The starting design was a nanobody (VHH) modelled against the ribosomal processing cysteine protease Prp from Clostridia. Its CDR1 and CDR2 loops lay mainly along a target helix, while CDR3 met a neighbouring strand. Every structure and outcome described here comes from computational prediction, with nothing measured.

Target sequence: MVRVEIFEDDAGRIAAFQVEGHAGFGESGEDLVCAAVSVLTQTAVLGLEHHLDASPEVEVDKGRLRCTLPVLTVKNAERAEVILRTMYLGLMAIAENYDQYIQVKMRRWTGC

Starting nanobody: EVQLVESGGGLVQAGGSLRLSCVASGINVEYHIMAWYRQPPGNERDWVATIGLLKTKYADSVKGRFTVSRDNAKNTLYLQMNSLEPEDTATYYCWDQNEEIWGQGTLVTVSS

Predicted starting complex, target first:
């Protein structure tokens, strides 16, 4: 099962996300859900790196991806929210159709 | 904190209509997969309807009579119940799949 955690700040904006069961962890090996999640999350990271003045902090361990936004200007924070919210919508669309293979949970972002 | 508060329940004659509301706080209903369940007296909770990002699903027993919707501006989920039958008598619960939480329920009684 792919587990996605979305960390929202007090304004309801996505500040970080974490994915477990990413690439090489699927119940059926190279299953479609793992590939779809990998494309969505990696595309979001690319979007953040390309469209923001500051790069996100990305941590990759075996079967785990964590992405944390840096402190951003107001304009860059809006761009980051559009990119991450679009990723979230895609993940939720997968979860709606494949609820046995993916879980998306919301968390409060506490900062650091 | 995340809270779901149902309202709009009451006594109604068979063939009548009611609209239930579920007001959410601590989440954004626009981005969540949410559902209505009902618990008839002395029975287990039964699934009624689910509203996702892409599609809405209904239990066979309520198709064509019940409609689930949401109002993002009010952060509220609705259940419109038409052509009510005595068998629809139950406590109705709102449920959020992303948070895995329930509301406290609202009682609907349908008299013949």
């Amino acid at each position: 099962m792919v587990r996605v955690e979305i960390f929202e700040d007090d304004a309801g904006r996505i500040a970080a996300f974490q994915v477990e069961g990413h690439a090489g962890f699927g119940e059926s090996g190279e299953d479609l859900v793992c590939a779809a999640v990998s494309v969505l999350t990696q595309t979001a990271v690319l979007g953040l790196e390309h469209h923001l003045d500051a790069s996100p902090e990305v941590e990759v361990d075996k079967g785990r991806l964590r992405c944390t936004l840096p402190v951003l200007t107001v304009k860059n924070a809006e761009r980051a929210e559009v990119i991450l919210r679009t990723m979230y919508l895609g993940l939720m669309a997968i979860a709606e159709n494949y609820d046995q293979y993916i879980q998306v949970k919301m968390r409060r972002w506490t900062g650091c | 904190e995340v809270q779901l508060v149902e309202s709009g329940g009451g006594l109604v004659q068979a063939g009548g209509s009611l609209r239930l509301s579920c007001v959410a706080s601590g989440i954004n209903v626009e981005y969540h997969i949410m559902a209505w369940y009902r618990q008839p007296p002395g029975n287990e909770r039964d699934w009624v309807a689910t509203i996702g990002l892409l599609k809405t699903k209904y239990a066979d027993s309520v198709k064509g009579r019940f409609t689930v919707s949401r109002d993002n501006a009010k952060n509220t989920l609705y259940l419109q119940m038409n052509s009510l039958e005595p068998e629809d008598t139950a406590t109705y619960y709102c449920w959020d799949q992303n948070e895995e939480i329930w509301g406290q329920g609202t009682l609907v009684t349908v008299s013949s």

Residues are numbered sequentially along each chain, without an antibody scheme. On the helix, binder Tyr31 rested against target Arg85, Tyr88 and Leu89, and binder Ile33 against Met92 and Glu96. The backbones of binder Leu53, Leu54 and Lys55 hydrogen-bonded to that same glutamate. Along the strand, binder His32 touched target Met106, binder Asn98 bonded to the Val104 backbone, and binder Glu100 formed a salt bridge with Lys105.

## Step 1: position 33

Ile33 to Thr, in CDR1, improved the modelled interface and was carried forward. Isoleucine had pressed against target Met92 and Glu96, whereas threonine only grazed Met92. CDR3 lost a hydrogen bond to target Gln103 but gained bonds from its backbone to Lys105 and Met106. Easing contact at the helix may have let the binder settle against the strand.

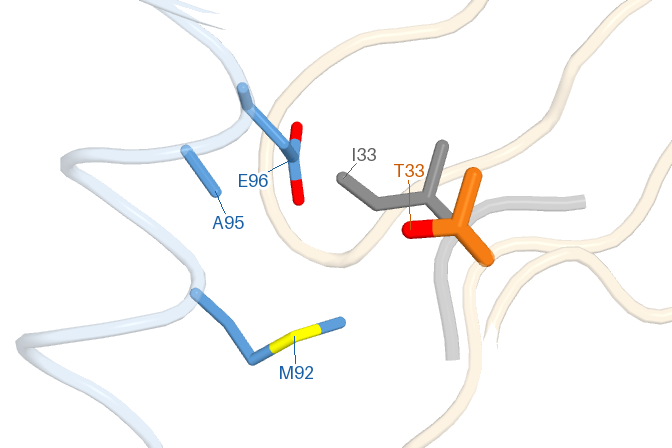
Ile33 to Thr near target Met92, Ala95 and Glu96, with the old side chain gray, the new one orange and target residues blue. Dashes in these pictures mark polar contacts in a single prediction; the text goes by what most predictions agree on, which may be fewer bonds.

## Step 2: positions 32 and 52

His32 to Phe with Gly52 to Asn came out far behind the running best in the prediction. His32 had leaned on target Met106, and Gly52, in CDR2, had just reached Glu96. The mutant could not be placed reliably, so there were no new contacts to explain the loss.

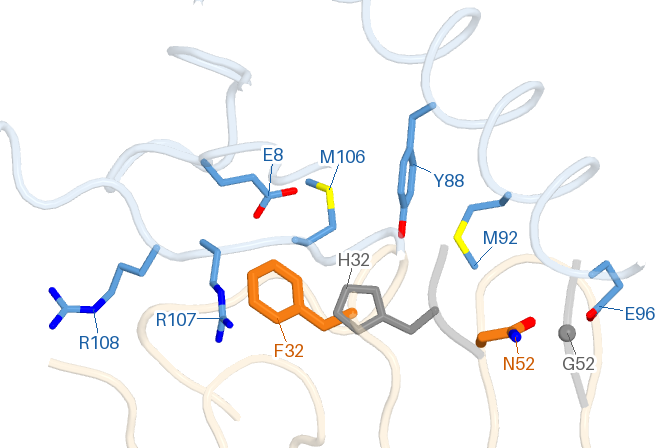
His32 to Phe and Gly52 to Asn, with target residues including Met92, Glu96 and Met106.

## Step 3: position 98

Asn98 to Ser was predicted to destabilize the complex greatly. The asparagine had touched target Met92 and Met106 and hydrogen-bonded to the backbones of Val104 and Met106. No dependable binding geometry emerged with serine, which may be too short to span helix and strand.

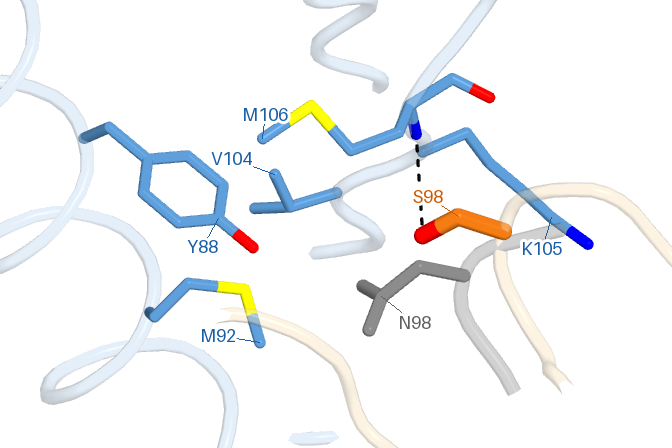
Asn98 to Ser beside target Met92, Val104 and Met106.

## Step 4: positions 53 and 100

Leu53 to Ile with Glu100 to Arg gave a much poorer predicted binder, whose placement was uncertain. Leu53 had covered target Leu89 and Met92, and Glu100 had paired with target Lys105. Arginine could plausibly repel that lysine, although this step alone could not separate the mutations.

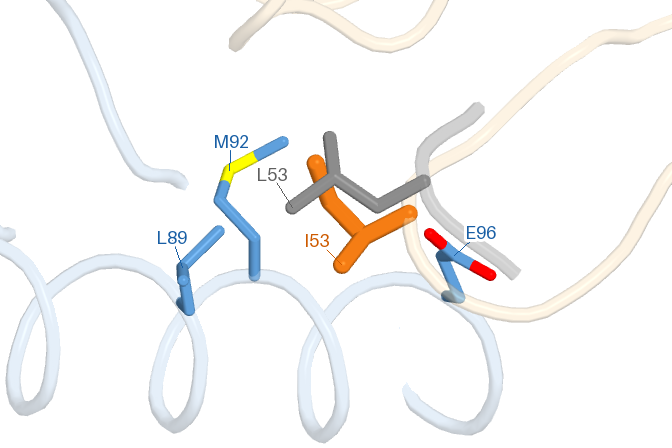
Leu53 to Ile beside target Leu89, Met92 and Glu96.

## Step 5: positions 31 and 100

Tyr31 to Trp with Glu100 to His came out level in the prediction, and neither was kept. Tryptophan preserved the tyrosine's contacts with target Arg85, Tyr88 and Leu89. Histidine gave up the salt bridge to target Lys105 and lay against Gln103. Binder Asn98 lost its hold on Met106, but binder Glu99 picked up Lys105 and the Met106 backbone, perhaps compensating.

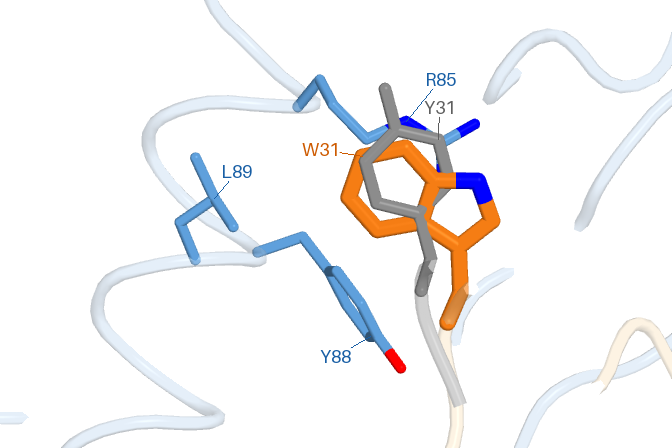
Tyr31 to Trp beside target Arg85, Tyr88 and Leu89.

## Step 6: positions 98 and 99

With Asn98 to Gln and Glu99 to Phe, the modelled interface improved greatly, and both joined the running best. Glutamine kept the asparagine's contacts, including the backbone bonds to the strand. Glu99 had touched target Met106, and phenylalanine reached Arg107 as well. An aromatic ring suits methionine and the hydrocarbon stem of arginine, but the longer amide at 98 may also have contributed.

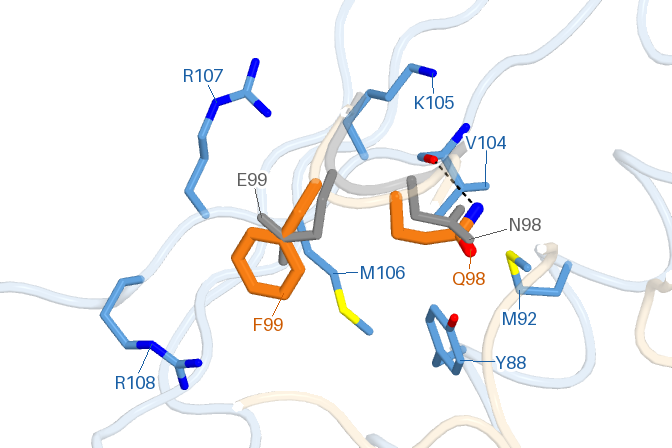
Asn98 to Gln and Glu99 to Phe, with target Met92, Val104, Met106 and Arg107.

## Step 7: position 52

Gly52 to Leu came out behind in the prediction. Leucine pressed on target Glu96, which glycine had only skimmed, and binder Lys55 lost its backbone bond to that residue. Binder Leu53 and Leu54 also let go of target Met92 and Ala93, respectively, suggesting that the added side chain wedged CDR2 away from the helix.

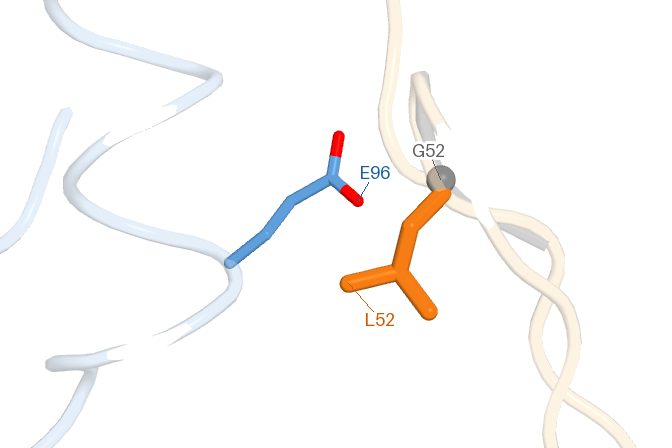
Gly52 to Leu beside target Glu96.

## Step 8: positions 52 and 53

Gly52 to Pro with Leu53 to Lys was predicted to destabilize the complex severely, and no trustworthy arrangement was found. Proline may have distorted the loop that held target Glu96, while lysine would bring a charge to the hydrophobic patch of target Leu89 and Met92. Either could have been responsible.

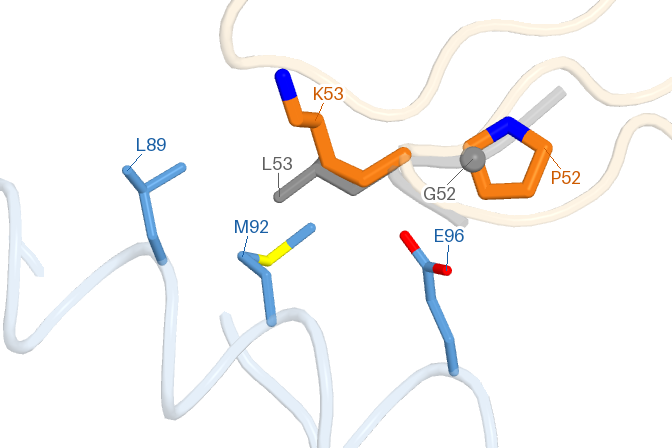
Gly52 to Pro and Leu53 to Lys, with target Leu89, Met92 and Glu96.

## Step 9: positions 98 and 100

Gln98 to Asn with Glu100 to Asp made a poorer predicted binder. Each side chain became one carbon shorter. Asparagine retained the glutamine's contacts, but aspartate lost the salt bridge and scarcely reached target Lys105. That was the visible loss, though a subtler cost at 98 could not be excluded.

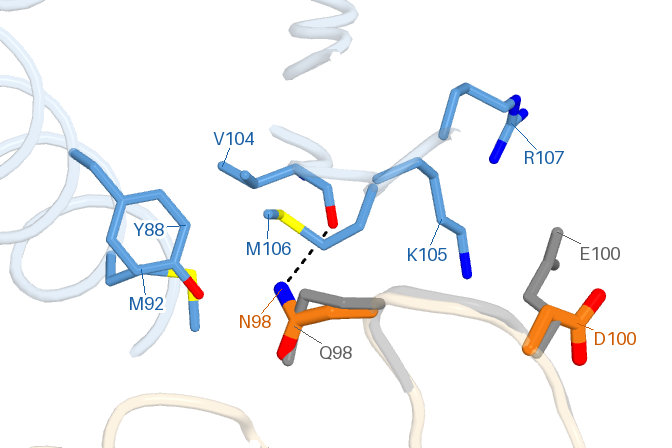
Gln98 to Asn and Glu100 to Asp, with target Met92, Val104, Lys105 and Met106.

## Step 10: position 52

With Gly52 to Glu, the modelled interface deteriorated sharply. Where glycine had left room, a negative side chain now sat against the equally negative target Glu96. Binder Lys55 lost its backbone bond to Glu96, and binder Leu54 its contact with Ala93. Repulsion probably added to crowding.

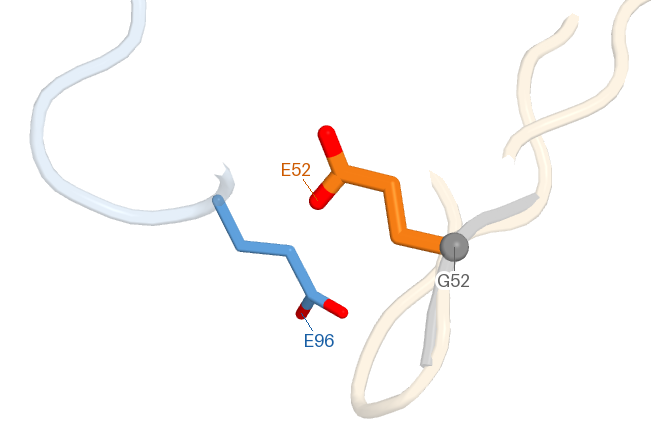
Gly52 to Glu beside target Glu96.

## Step 11: positions 26 and 53

Gly26 to Leu with Leu53 to Ile left the prediction essentially unchanged, so the running best stood. Position 26 lost its backbone bond to target Arg108, while binder Val2 gained contact with that arginine. Isoleucine, similarly hydrophobic, reproduced the contacts of Leu53 on the helix.

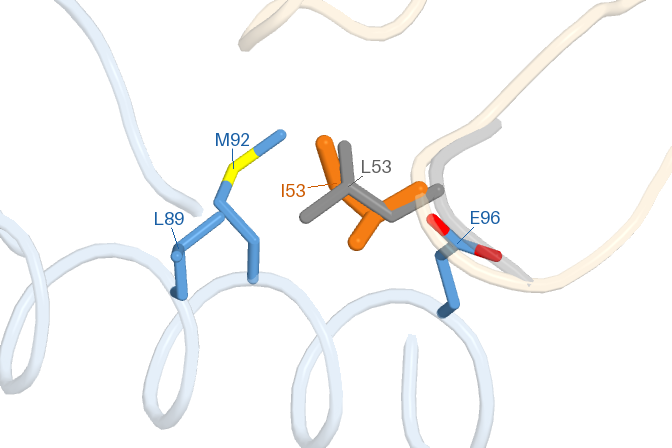
Leu53 to Ile with target Leu89, Met92 and Glu96.

## Step 12: position 33

Thr33 to Tyr fell far behind in the prediction. Threonine had hardly met the helix, whereas tyrosine lay against target Met92, Ala95 and Glu96 and bonded to the backbones of Met92 and Glu96. Meanwhile, binder Leu53 lost target Leu89. The rigid ring may have made its own contacts at the expense of the surrounding fit.

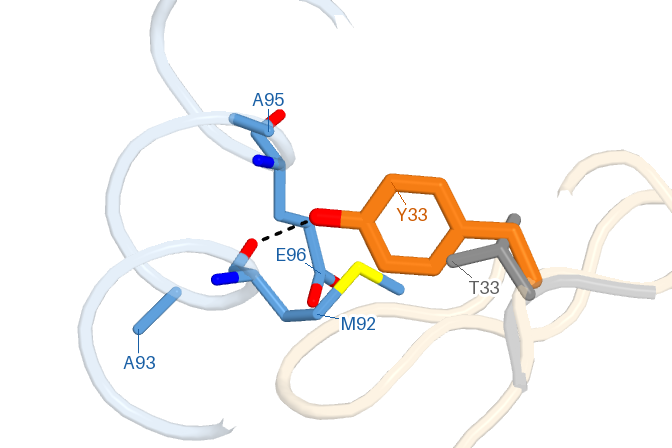
Thr33 to Tyr beside target Met92, Ala93, Ala95 and Glu96.

## Step 13: positions 28 and 55

Asn28 to Arg with Lys55 to Arg was predicted to stabilize the complex, and both were carried forward. Asn28 had lacked a steady partner, but arginine bonded to the backbone of target Gly12 and formed a salt bridge with Glu81, despite lying near the positive Arg85. Binder Arg55 kept the lysine's hydrogen bonds to target Glu96 and Asn97 and added a salt bridge to Glu96. Either new charge pair, or both, could explain the gain.

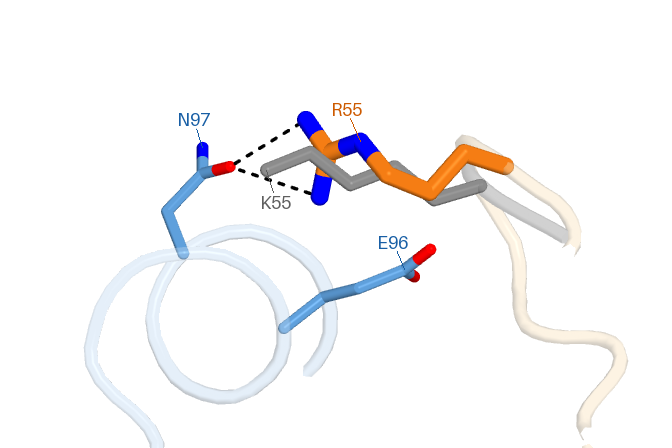
Lys55 to Arg beside target Glu96 and Asn97.

## Step 14: positions 52 and 98

Gly52 to Ala with Gln98 to Tyr produced a much poorer predicted binder. Alanine pressed more closely on target Glu96 than glycine had. Tyrosine still touched target Met92 and Met106 but lacked the glutamine's hydrogen bonds to the strand, and binder Gln97 lost its bond to Lys105. The damage could have arisen at either site.

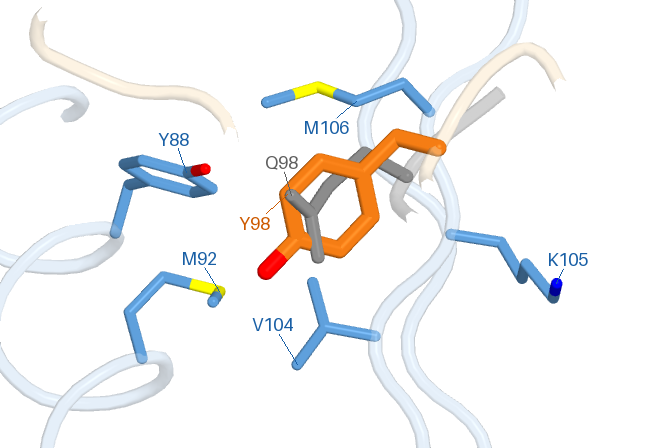
Gln98 to Tyr beside target Met92, Val104, Lys105 and Met106.

## Step 15: positions 33 and 53

Thr33 to Lys with Leu53 to Ile drew level with the running best in the prediction and was not adopted. Lysine, like threonine, only brushed target Met92, and isoleucine kept the leucine's contacts. A long side chain seemed acceptable at 33, perhaps because this one could bend away from the helix.

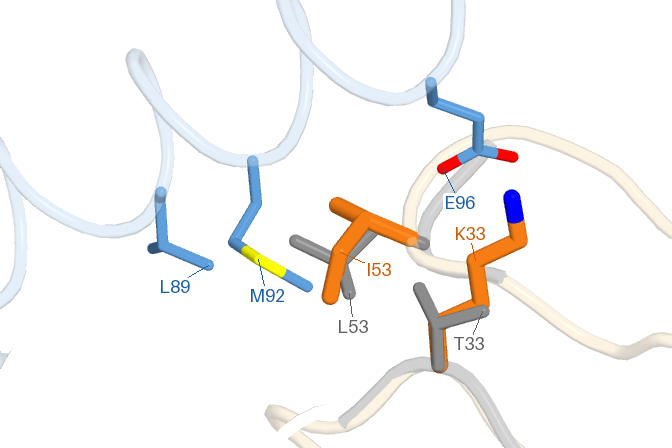
Thr33 to Lys and Leu53 to Ile, with target Leu89, Met92 and Glu96.

## Step 16: position 52

Gly52 to Asn, on its own, made the modelled interface deteriorate markedly. Unlike glycine, asparagine touched target Met92 and hydrogen-bonded to Glu96, but the binder shifted. Its Tyr31, His32 and Leu53 lost target Leu89, Met106 and Met92, respectively. New contacts with target Glu8 and Gly12 apparently could not replace that hydrophobic fit.

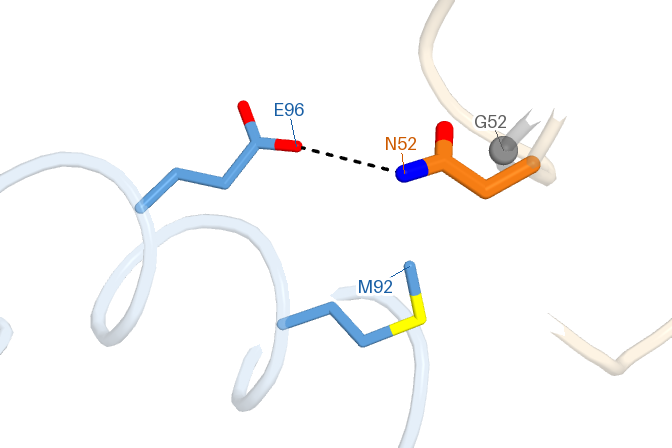
Gly52 to Asn near target Met92 and Glu96, with the old binder laid onto the new pose.

## Step 17: position 53

Leu53 to Ile alone made no appreciable difference to the prediction, and leucine stayed. Both isomers covered target Leu89 and Met92 and kept the backbone bond to Glu96, suggesting that this patch accepted either branching pattern.

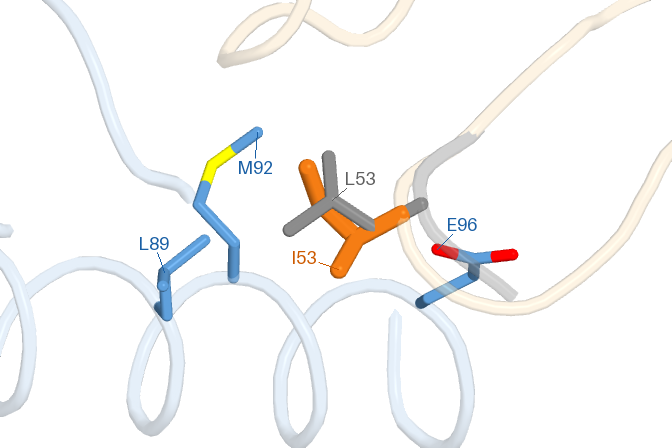
Leu53 to Ile next to target Leu89, Met92 and Glu96.

## The final design

The best design overall came from step 13 and stood far ahead of the start in the prediction, with a confidently modelled interface. It carried Asn28 to Arg, Ile33 to Thr, Lys55 to Arg, Asn98 to Gln and Glu99 to Phe.

Final nanobody: EVQLVESGGGLVQAGGSLRLSCVASGIRVEYHTMAWYRQPPGNERDWVATIGLLRTKYADSVKGRFTVSRDNAKNTLYLQMNSLEPEDTATYYCWDQQFEIWGQGTLVTVSS

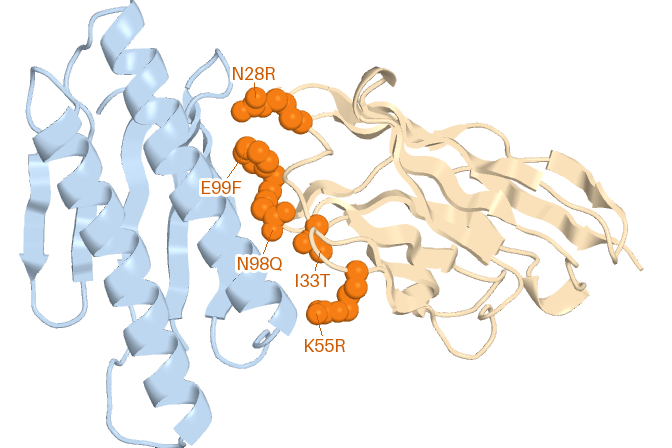
The final complex, with the target pale blue, the binder pale orange and side chains that differ from the start as orange spheres.

## What this target wants

Along the helix, the predictions favored an aromatic residue at binder position 31, leucine or isoleucine at 53 over target Leu89 and Met92, and the backbone of 53 to 55 bonded to target Glu96. Arginines at 28 and 55, tested only together, were favored opposite target Glu81 and Glu96.

Along the strand, they favored an amide at binder position 98 that bonded to the target backbone, best as glutamine paired with Phe99 over target Met106 and Arg107. Glutamate at 100 suited target Lys105, although a design with histidine there held level.

The predictions argued most consistently against replacing binder Gly52, since every design that did so fell behind. They also disfavored serine at 98 and side chains at 33 that pressed into the helix, especially tyrosine. Lysine at 53, tyrosine at 98 and arginine or aspartate at 100 appeared only in losing pairs, so the case against each was less certain.